Scientist: The target is histidyl-tRNA synthetase from Bacilli: MLALEEEGIELDIEENLDLFIVTMGDQADRYAVKLLNHLRHNGIKADKDYLQRKIKGQMKQADRLGAKFTIVIGDQELENNKIDVKNMTTGESETIELDALVEYFKK

The starting minibinder is: QSAADIVIKKMKELFSEVPEEKKEHAQKMLDVLIEIIREGEKLSLRKLKNKVMDKLLELMPEDDEEDDKLYRNTSHIFNSAIDNQ

The predicted pose of the binder on its target:
């Protein structure tokens, strides 16, 4: 009778993240949860850290998950409505308005 | 009075504000970053920022709040310099 053990139950190996959201501080972390949901509703494969790691730990997680881009959000980014979007392949970044993030990925 | 000189001056002030027990570590990182800035003076400030921030991230320990502050504030120093061009 015994059913076979499924291999490859972890099926999303063809999916790399579009964006990993790195946060500094509680306000940014709460905002990032809302941003994450918004990005996902717009078809953007995004994630964030849930273990309250510091920046380097979060960047290492972004790299392990194969994120194509990262952003770092702290209080000043929220206040100024500006972020640097870093391309993880080239190491180059671009400053955009935080509100333009979905549009950035739809191009 | 170059933009690179201004950035270096502000980074020296920033890195000197760490707690005493972290000053040797901060100085070692700062020395490396200053060398990058001096060697890259012909680069745009944006490209220089990218190089400095990547190296700083490489040098930082993984779970250190003071290094997170250095990372954040170094980025802001460069952004301010870029905005003032």
């Amino acid at each position: 009778m015994l059913a076979l053990e499924e291999e490859g139950i972890e099926l999303d190996i063809e999916e790399n993240l579009d964006l990993f959201i790195v946060t500094m501080g509680d306000q940014a972390d709460r905002y990032a949860v809302k941003l994450l949901n918004h990005l996902r509703h717009n078809g953007i494969k995004a994630d964030k850290d849930y273990l309250q790691r510091k920046i380097k730990g979060q960047m290492k997680q972004a790299d392990r998950l194969g994120a194509k881009f990262t952003i770092v959000i702290g209080d000043q980014e929220l206040e100024n409505n500006k972020i640097d979007v870093k391309n993880m392949t080239t190491g180059e970044s671009e400053t955009i308005e935080l509100d333009a993030l979905v549009e950035y990925f739809k191009k | 009075q170059s933009a690179a000189d201004i950035v270096i001056k502000k980074m020296k002030e920033l890195f000197s504000e760490v707690p005493e027990e972290k000053k040797e570590h901060a100085q070692k990182m700062l020395d490396v970053l200053i060398e990058i800035i001096r060697e890259g003076e012909k680069l745009s400030l944006r490209k220089l920022k990218n190089k400095v921030m990547d190296k700083l991230l490489e040098l930082m320990p993984e779970d250190d709040e003071e290094d997170d502050k250095l990372y954040r504030n170094t980025s802001h120093i460069f952004n301010s310099a870029i905005d003032n061009q």

All structures and outcomes here are computed predictions, and no binding has been measured.

Do L to F at position 57 and E to D at position 58 reduce the binder's affinity?

Colleague: Yes, predicted affinity decreases. Both binder positions, in helix 3, keep their backbone hydrogen bonds to target K56, and F57 rests against target K56 and M59 as leucine does. The contacts explain neither the loss nor which substitution causes it. The starting design remains the incumbent.

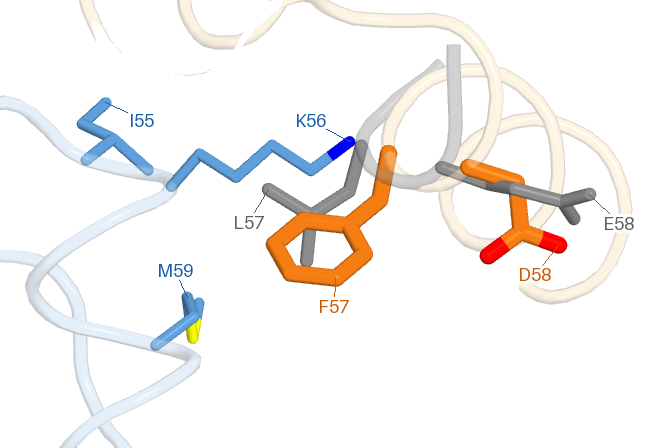
L to F at position 57 and E to D at position 58 near target I55, K56 and M59, with old side chains gray, new ones orange and target residues blue. Throughout, dashed lines are the polar contacts of just the one model drawn; a bond that most other predictions lack is treated as absent in the text.

Scientist: Is the design with K to E at position 49 a poorer binder than the incumbent?

Colleague: No, it is predicted to be equivalent, although a salt bridge from helix 3 to target D84 gives way to like charges sitting close together. The contacts don't explain that tolerance. K49 stays.

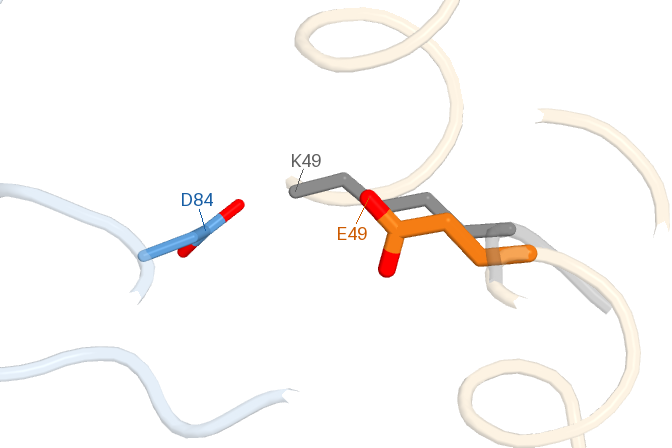
K to E at position 49, beside target D84.

Scientist: Does E to N at position 65 disrupt association?

Colleague: No, modelled association is unaffected. In helix 4, E65 only grazes target K54, whereas asparagine lies against it and forms a hydrogen bond. Binder N50 meanwhile loses its bond to target S93, perhaps offsetting the gain. E65 stays.

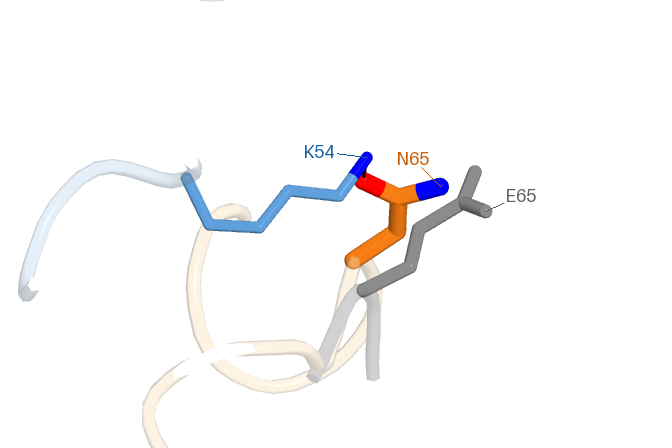
E to N at position 65, beside target K54.

Scientist: Does D to V at position 68 reduce affinity?

Colleague: Yes, predicted affinity falls sharply. D68, in helix 4, nestles against target K54 and I55 and hydrogen-bonds to the I55 backbone. Valine's side chain cannot form that bond, a plausible cause, but this complex is too uncertain to read new contacts from. The incumbent stands.

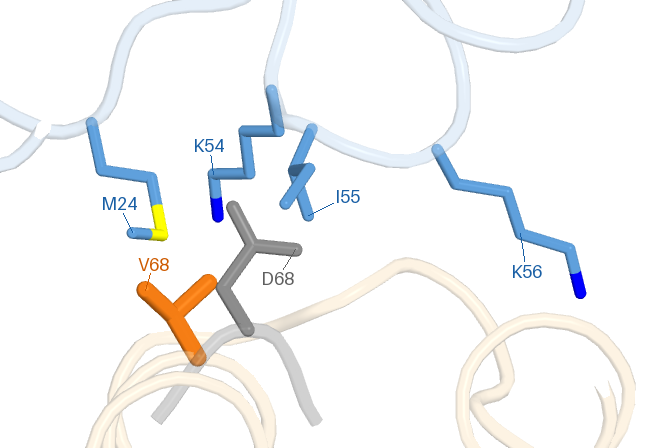
D to V at position 68, with target M24, K54, I55 and K56.

Scientist: Is the design with D to S at position 68 and D to E at position 83 a poorer binder?

Colleague: No, it is predicted to be better and becomes the incumbent. Serine keeps the bond to the target's I55 backbone and touches M24 and I55 rather than K54 and I55. Further along helix 4, E83 just reaches target K82, where aspartate has no stable partner. Binder N50 also gains a bond to the target's S93 backbone, and binder M60 settles against target K56. Neither substitution can be credited alone.

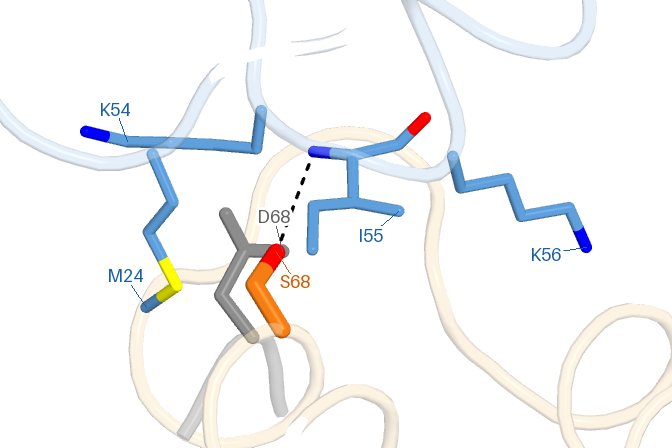
D to S at position 68, with target M24, K54, I55 and K56.

Scientist: Does N to D at position 50 disrupt association?

Colleague: No, modelled association is strongly promoted, making this the incumbent. Either residue lies against target E92 and hydrogen-bonds to the side chain and backbone of S93. The difference appears a helical turn away, where binder R46 regains its starting salt bridge to target D84 and bond to T95, and adds a bond to S93. The new negative charge may help position that arginine.

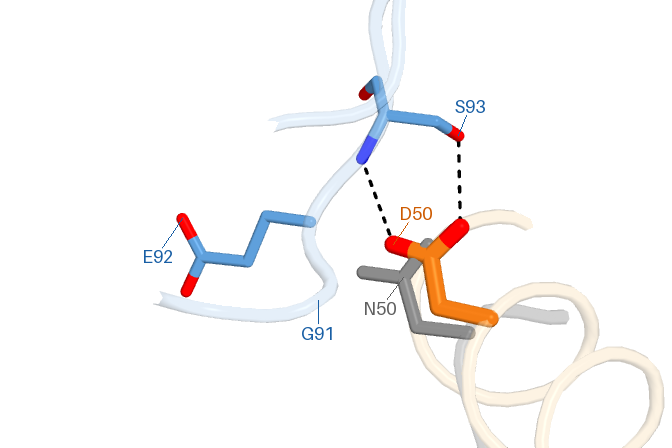
N to D at position 50, with target G91, E92 and S93.

Scientist: Do R to N at position 46 and L to Y at position 57 reduce affinity?

Colleague: Yes, predicted affinity drops steeply. The shorter, neutral N46 loses arginine's links to target D84, S93 and T95. Y57 keeps leucine's contacts with target K56 and M59, and binder E62 picks up target G57. Losing arginine is the likelier cause, though the substitutions aren't separated. Neither is kept.

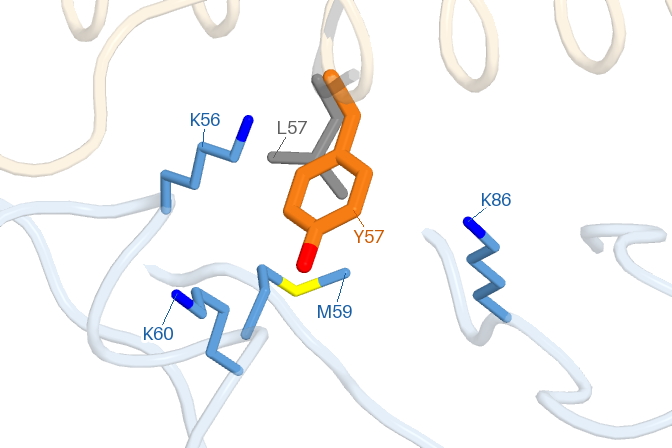
L to Y at position 57, with target K56, M59, K60 and K86.

Scientist: On this incumbent, is K to E at position 49 a poorer binder?

Colleague: Yes, it is predicted to be far poorer, so K49 stays. Again the salt bridge to target D84 becomes a pairing of like charges. The starting design tolerates this, so context matters. Perhaps, with binder D50 now next door, another acid puts too much negative charge against this acidic strand region.

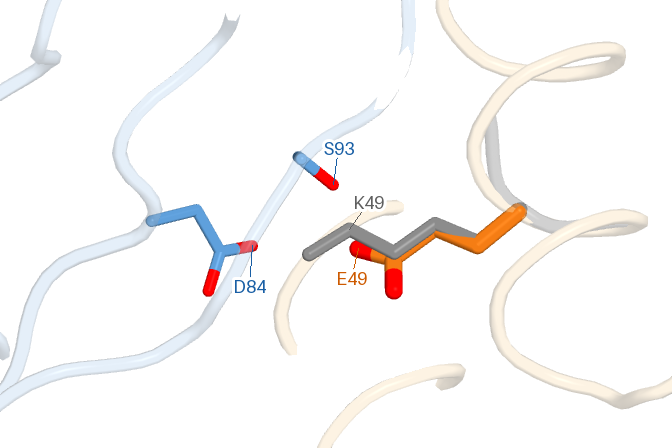
K to E at position 49, with target D84 and S93.

Scientist: Does E to D at position 83 disrupt association?

Colleague: No, modelled association is unaffected. In the incumbent, E83 forms a salt bridge with target K82, which the shorter aspartate loses. That bridge seems dispensable, but E83 stays.

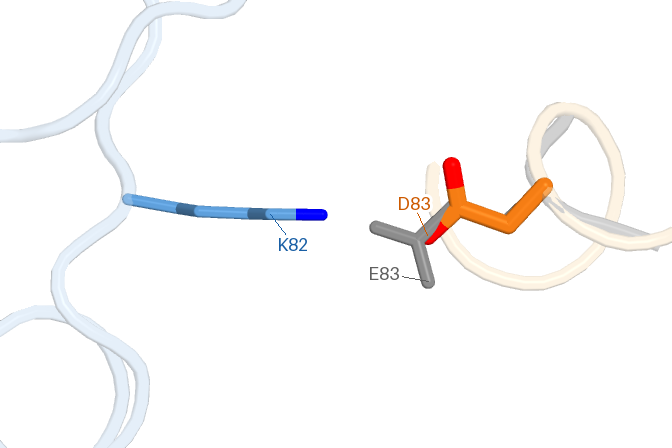
E to D at position 83, near target K82.

Scientist: Does E to V at position 83 reduce affinity?

Colleague: Yes, predicted affinity decreases, and E83 stays. Valine loses the bridge to target K82, but so does aspartate, without penalty. The position may simply favor a negative or polar side chain over a hydrophobic one.

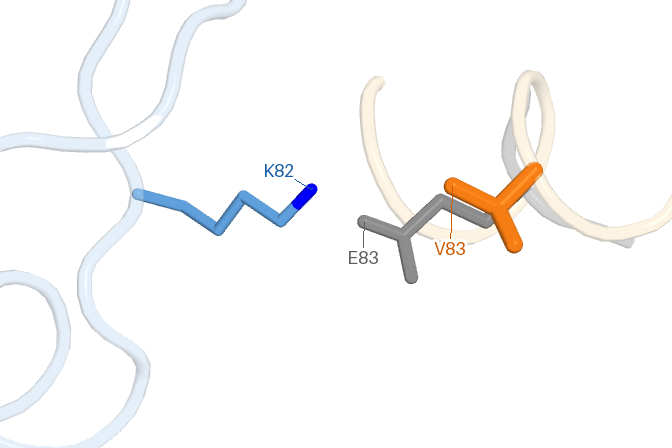
E to V at position 83, near target K82.

Scientist: Is the design with K to R at position 49 a poorer binder?

Colleague: Yes, it is predicted to be poorer. Arginine keeps the charge but trades the bridge to target D84 for a bond to the S93 backbone, while binder R46 loses target D84, S93 and T95. The bulkier group may crowd out its neighbor. Lysine stays.

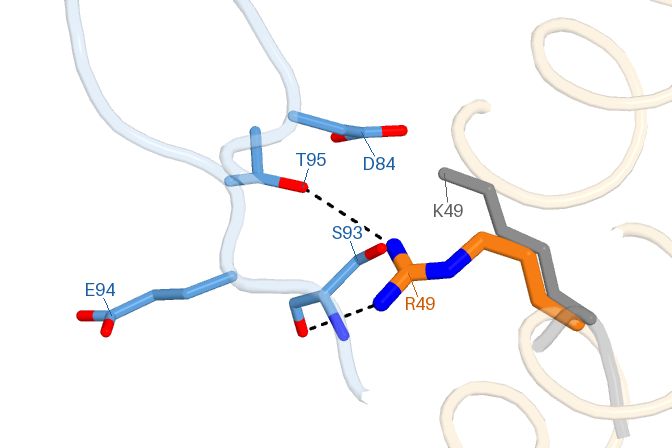
K to R at position 49, with target D84, S93, E94 and T95.

Scientist: Does R to Y at position 72 disrupt association?

Colleague: No, modelled association is promoted, and this becomes the incumbent. From helix 4, arginine touches target M24 and I55 and forms a salt bridge with E77. Tyrosine lies against target M24, G74, Q76 and E77, hydrogen-bonding to E77 and the backbones of D75 and Q76. A ring with a polar tip seems to suit the start of this target helix. Binder Y71 also gains target M59, while binder S68 leaves M24.

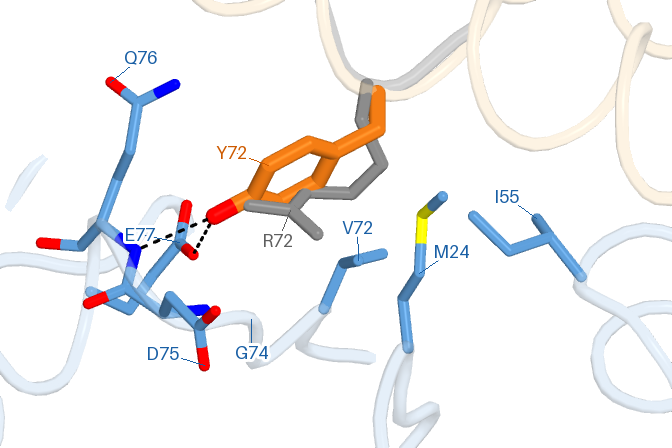
R to Y at position 72, with target M24, I55, V72 and G74 through E77.

Scientist: Do P to D at position 61 and S to D at position 68 reduce affinity?

Colleague: No, predicted affinity seems steady. Loop position 61 only skims target K56 either way. D68 keeps the bond to the target's I55 backbone and regains K54, while binder E65 loses its bridge to target K54 and binder Y71 loses target M59. Either small polar residue appears workable at 68. The incumbent stands.

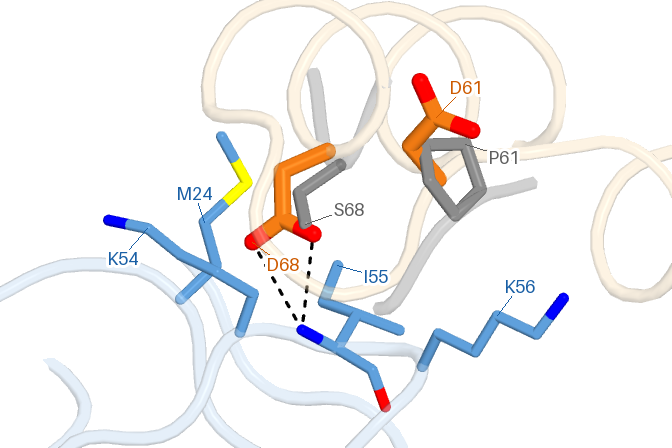
P to D at position 61 and S to D at position 68, with target M24, K54, I55 and K56.

Scientist: Is the design with E to N at position 62 a poorer binder?

Colleague: No, it is predicted to be equivalent. This loop residue gives up its salt bridge to target K60 and merely brushes K56, and binder E58 loses its backbone bond to target K56. Binder D63 may compensate by bonding to the target's I55 and K56 backbones and touching G57. E62 stays.

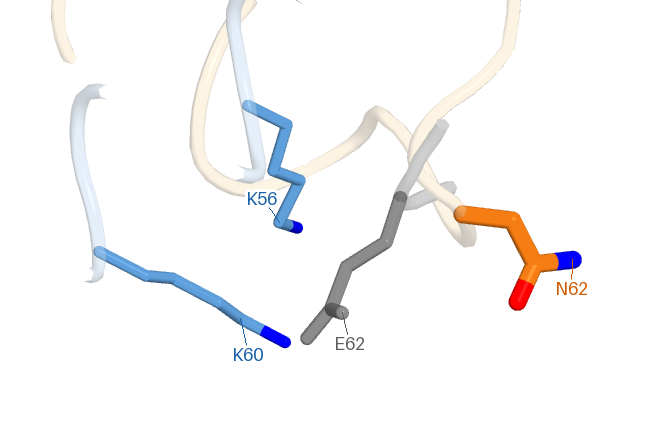
E to N at position 62, with target K56 and K60.

Scientist: Do H to Y at position 76 and I to K at position 82 disrupt association?

Colleague: Yes, modelled association is weakened. Binder H76 hydrogen-bonds to target Q76 and E77, whereas tyrosine keeps only Q76. The new lysine bonds to target T95, where isoleucine has no lasting contact, but binder E83 loses its bridge to target K82. Either helix 4 substitution could be responsible, and neither is kept.

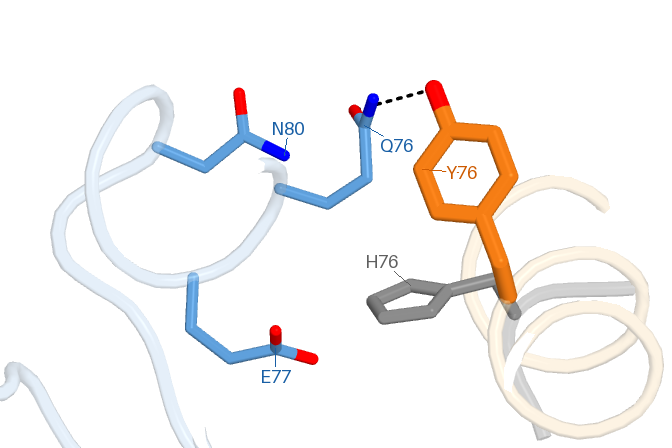
H to Y at position 76, with target Q76, E77 and N80.

Scientist: Do D to N at position 50 and Y to W at position 72 reduce affinity?

Colleague: Yes, predicted affinity falls sharply. N50 keeps target E92 and the S93 side chain but loses the S93 backbone bond. Tryptophan reaches target V72 and I73 and still bonds to E77, but lacks tyrosine's bonds to the D75 and Q76 backbones. Undoing the earlier gain at 50 could account for much of this, so tryptophan's share is unclear. The incumbent stands.

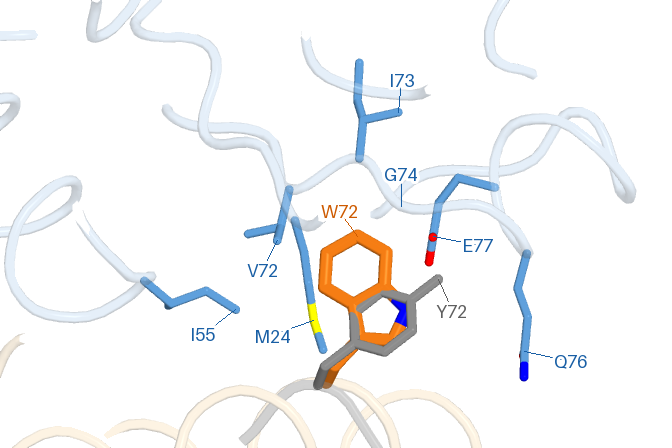
Y to W at position 72, with target M24, I55, V72, I73, G74, Q76 and E77.

Scientist: Is the design with S to N at position 75 a poorer binder?

Colleague: No, it is predicted to be equivalent. Serine, in helix 4, hardly reaches target D84, while asparagine hydrogen-bonds to it, and binder K49 adds a bond to target S93. These bonds may do little more than replace bonds to water. S75 stays.

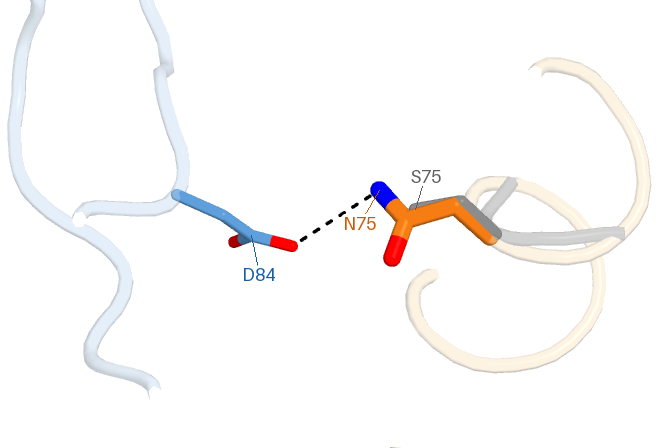
S to N at position 75, beside target D84.

Scientist: Do D to N at position 54 and D to E at position 64 disrupt association?

Colleague: No, modelled association is unaffected. In helix 3, N54 replaces a salt bridge to target K86 with hydrogen bonds to K86 and the G91 backbone, possibly an even trade. Loop position 64 stays at the fringe of target K54, and binder Y71 loses target M59. Neither substitution is kept.

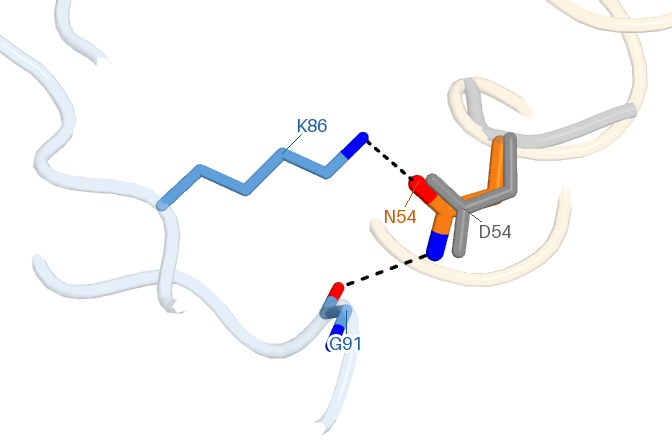
D to N at position 54, with target K86 and G91.

Scientist: Does E to D at position 65 reduce affinity?

Colleague: No, predicted affinity seems steady. Both acids lie against target K54 and form a salt bridge with it, so length appears to matter little. E65 stays.

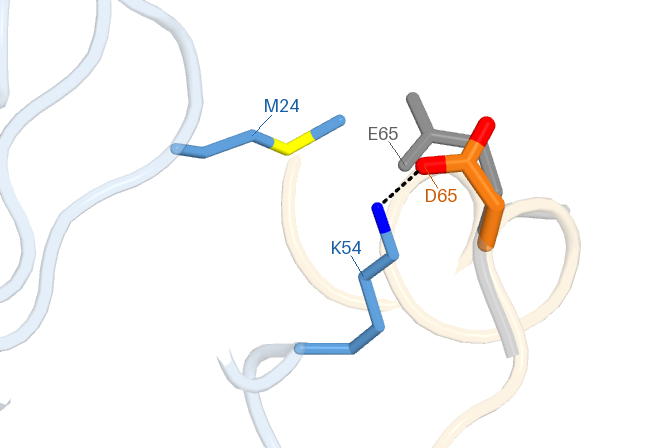
E to D at position 65, with target M24 and K54.

Scientist: Which design is best overall?

Colleague: The incumbent, carrying D50, S68, Y72 and E83. It is predicted to bind far better than the start, with a confidently modelled interface: QSAADIVIKKMKELFSEVPEEKKEHAQKMLDVLIEIIREGEKLSLRKLKDKVMDKLLELMPEDDEEDSKLYYNTSHIFNSAIENQ

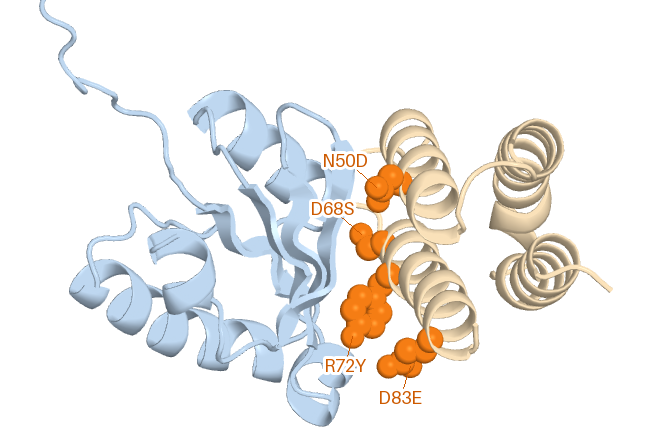
The final complex, with the target pale blue, the binder pale orange and side chains that differ from the start as orange spheres.

Scientist: What does this target want from a binder?

Colleague: The predictions favor R46, K49 and D50 together on helix 3, with the basic pair meeting target D84 and the aspartate bonding to S93. On helix 4, they favor a small polar residue at 68 for the target's I55 backbone, and tyrosine at 72 between target M24 and residues 74 to 77. Binder L57, against target K56 and M59, and binder H76, against target Q76 and E77, look worth keeping, though their aromatic replacements appear only alongside other substitutions. An acid suits 83, while 54, 62, 65 and 75 tolerate other polar residues. The predictions disfavor valine at 68 or 83, glutamate or arginine at 49 alongside D50, and changes that pull R46 off the target.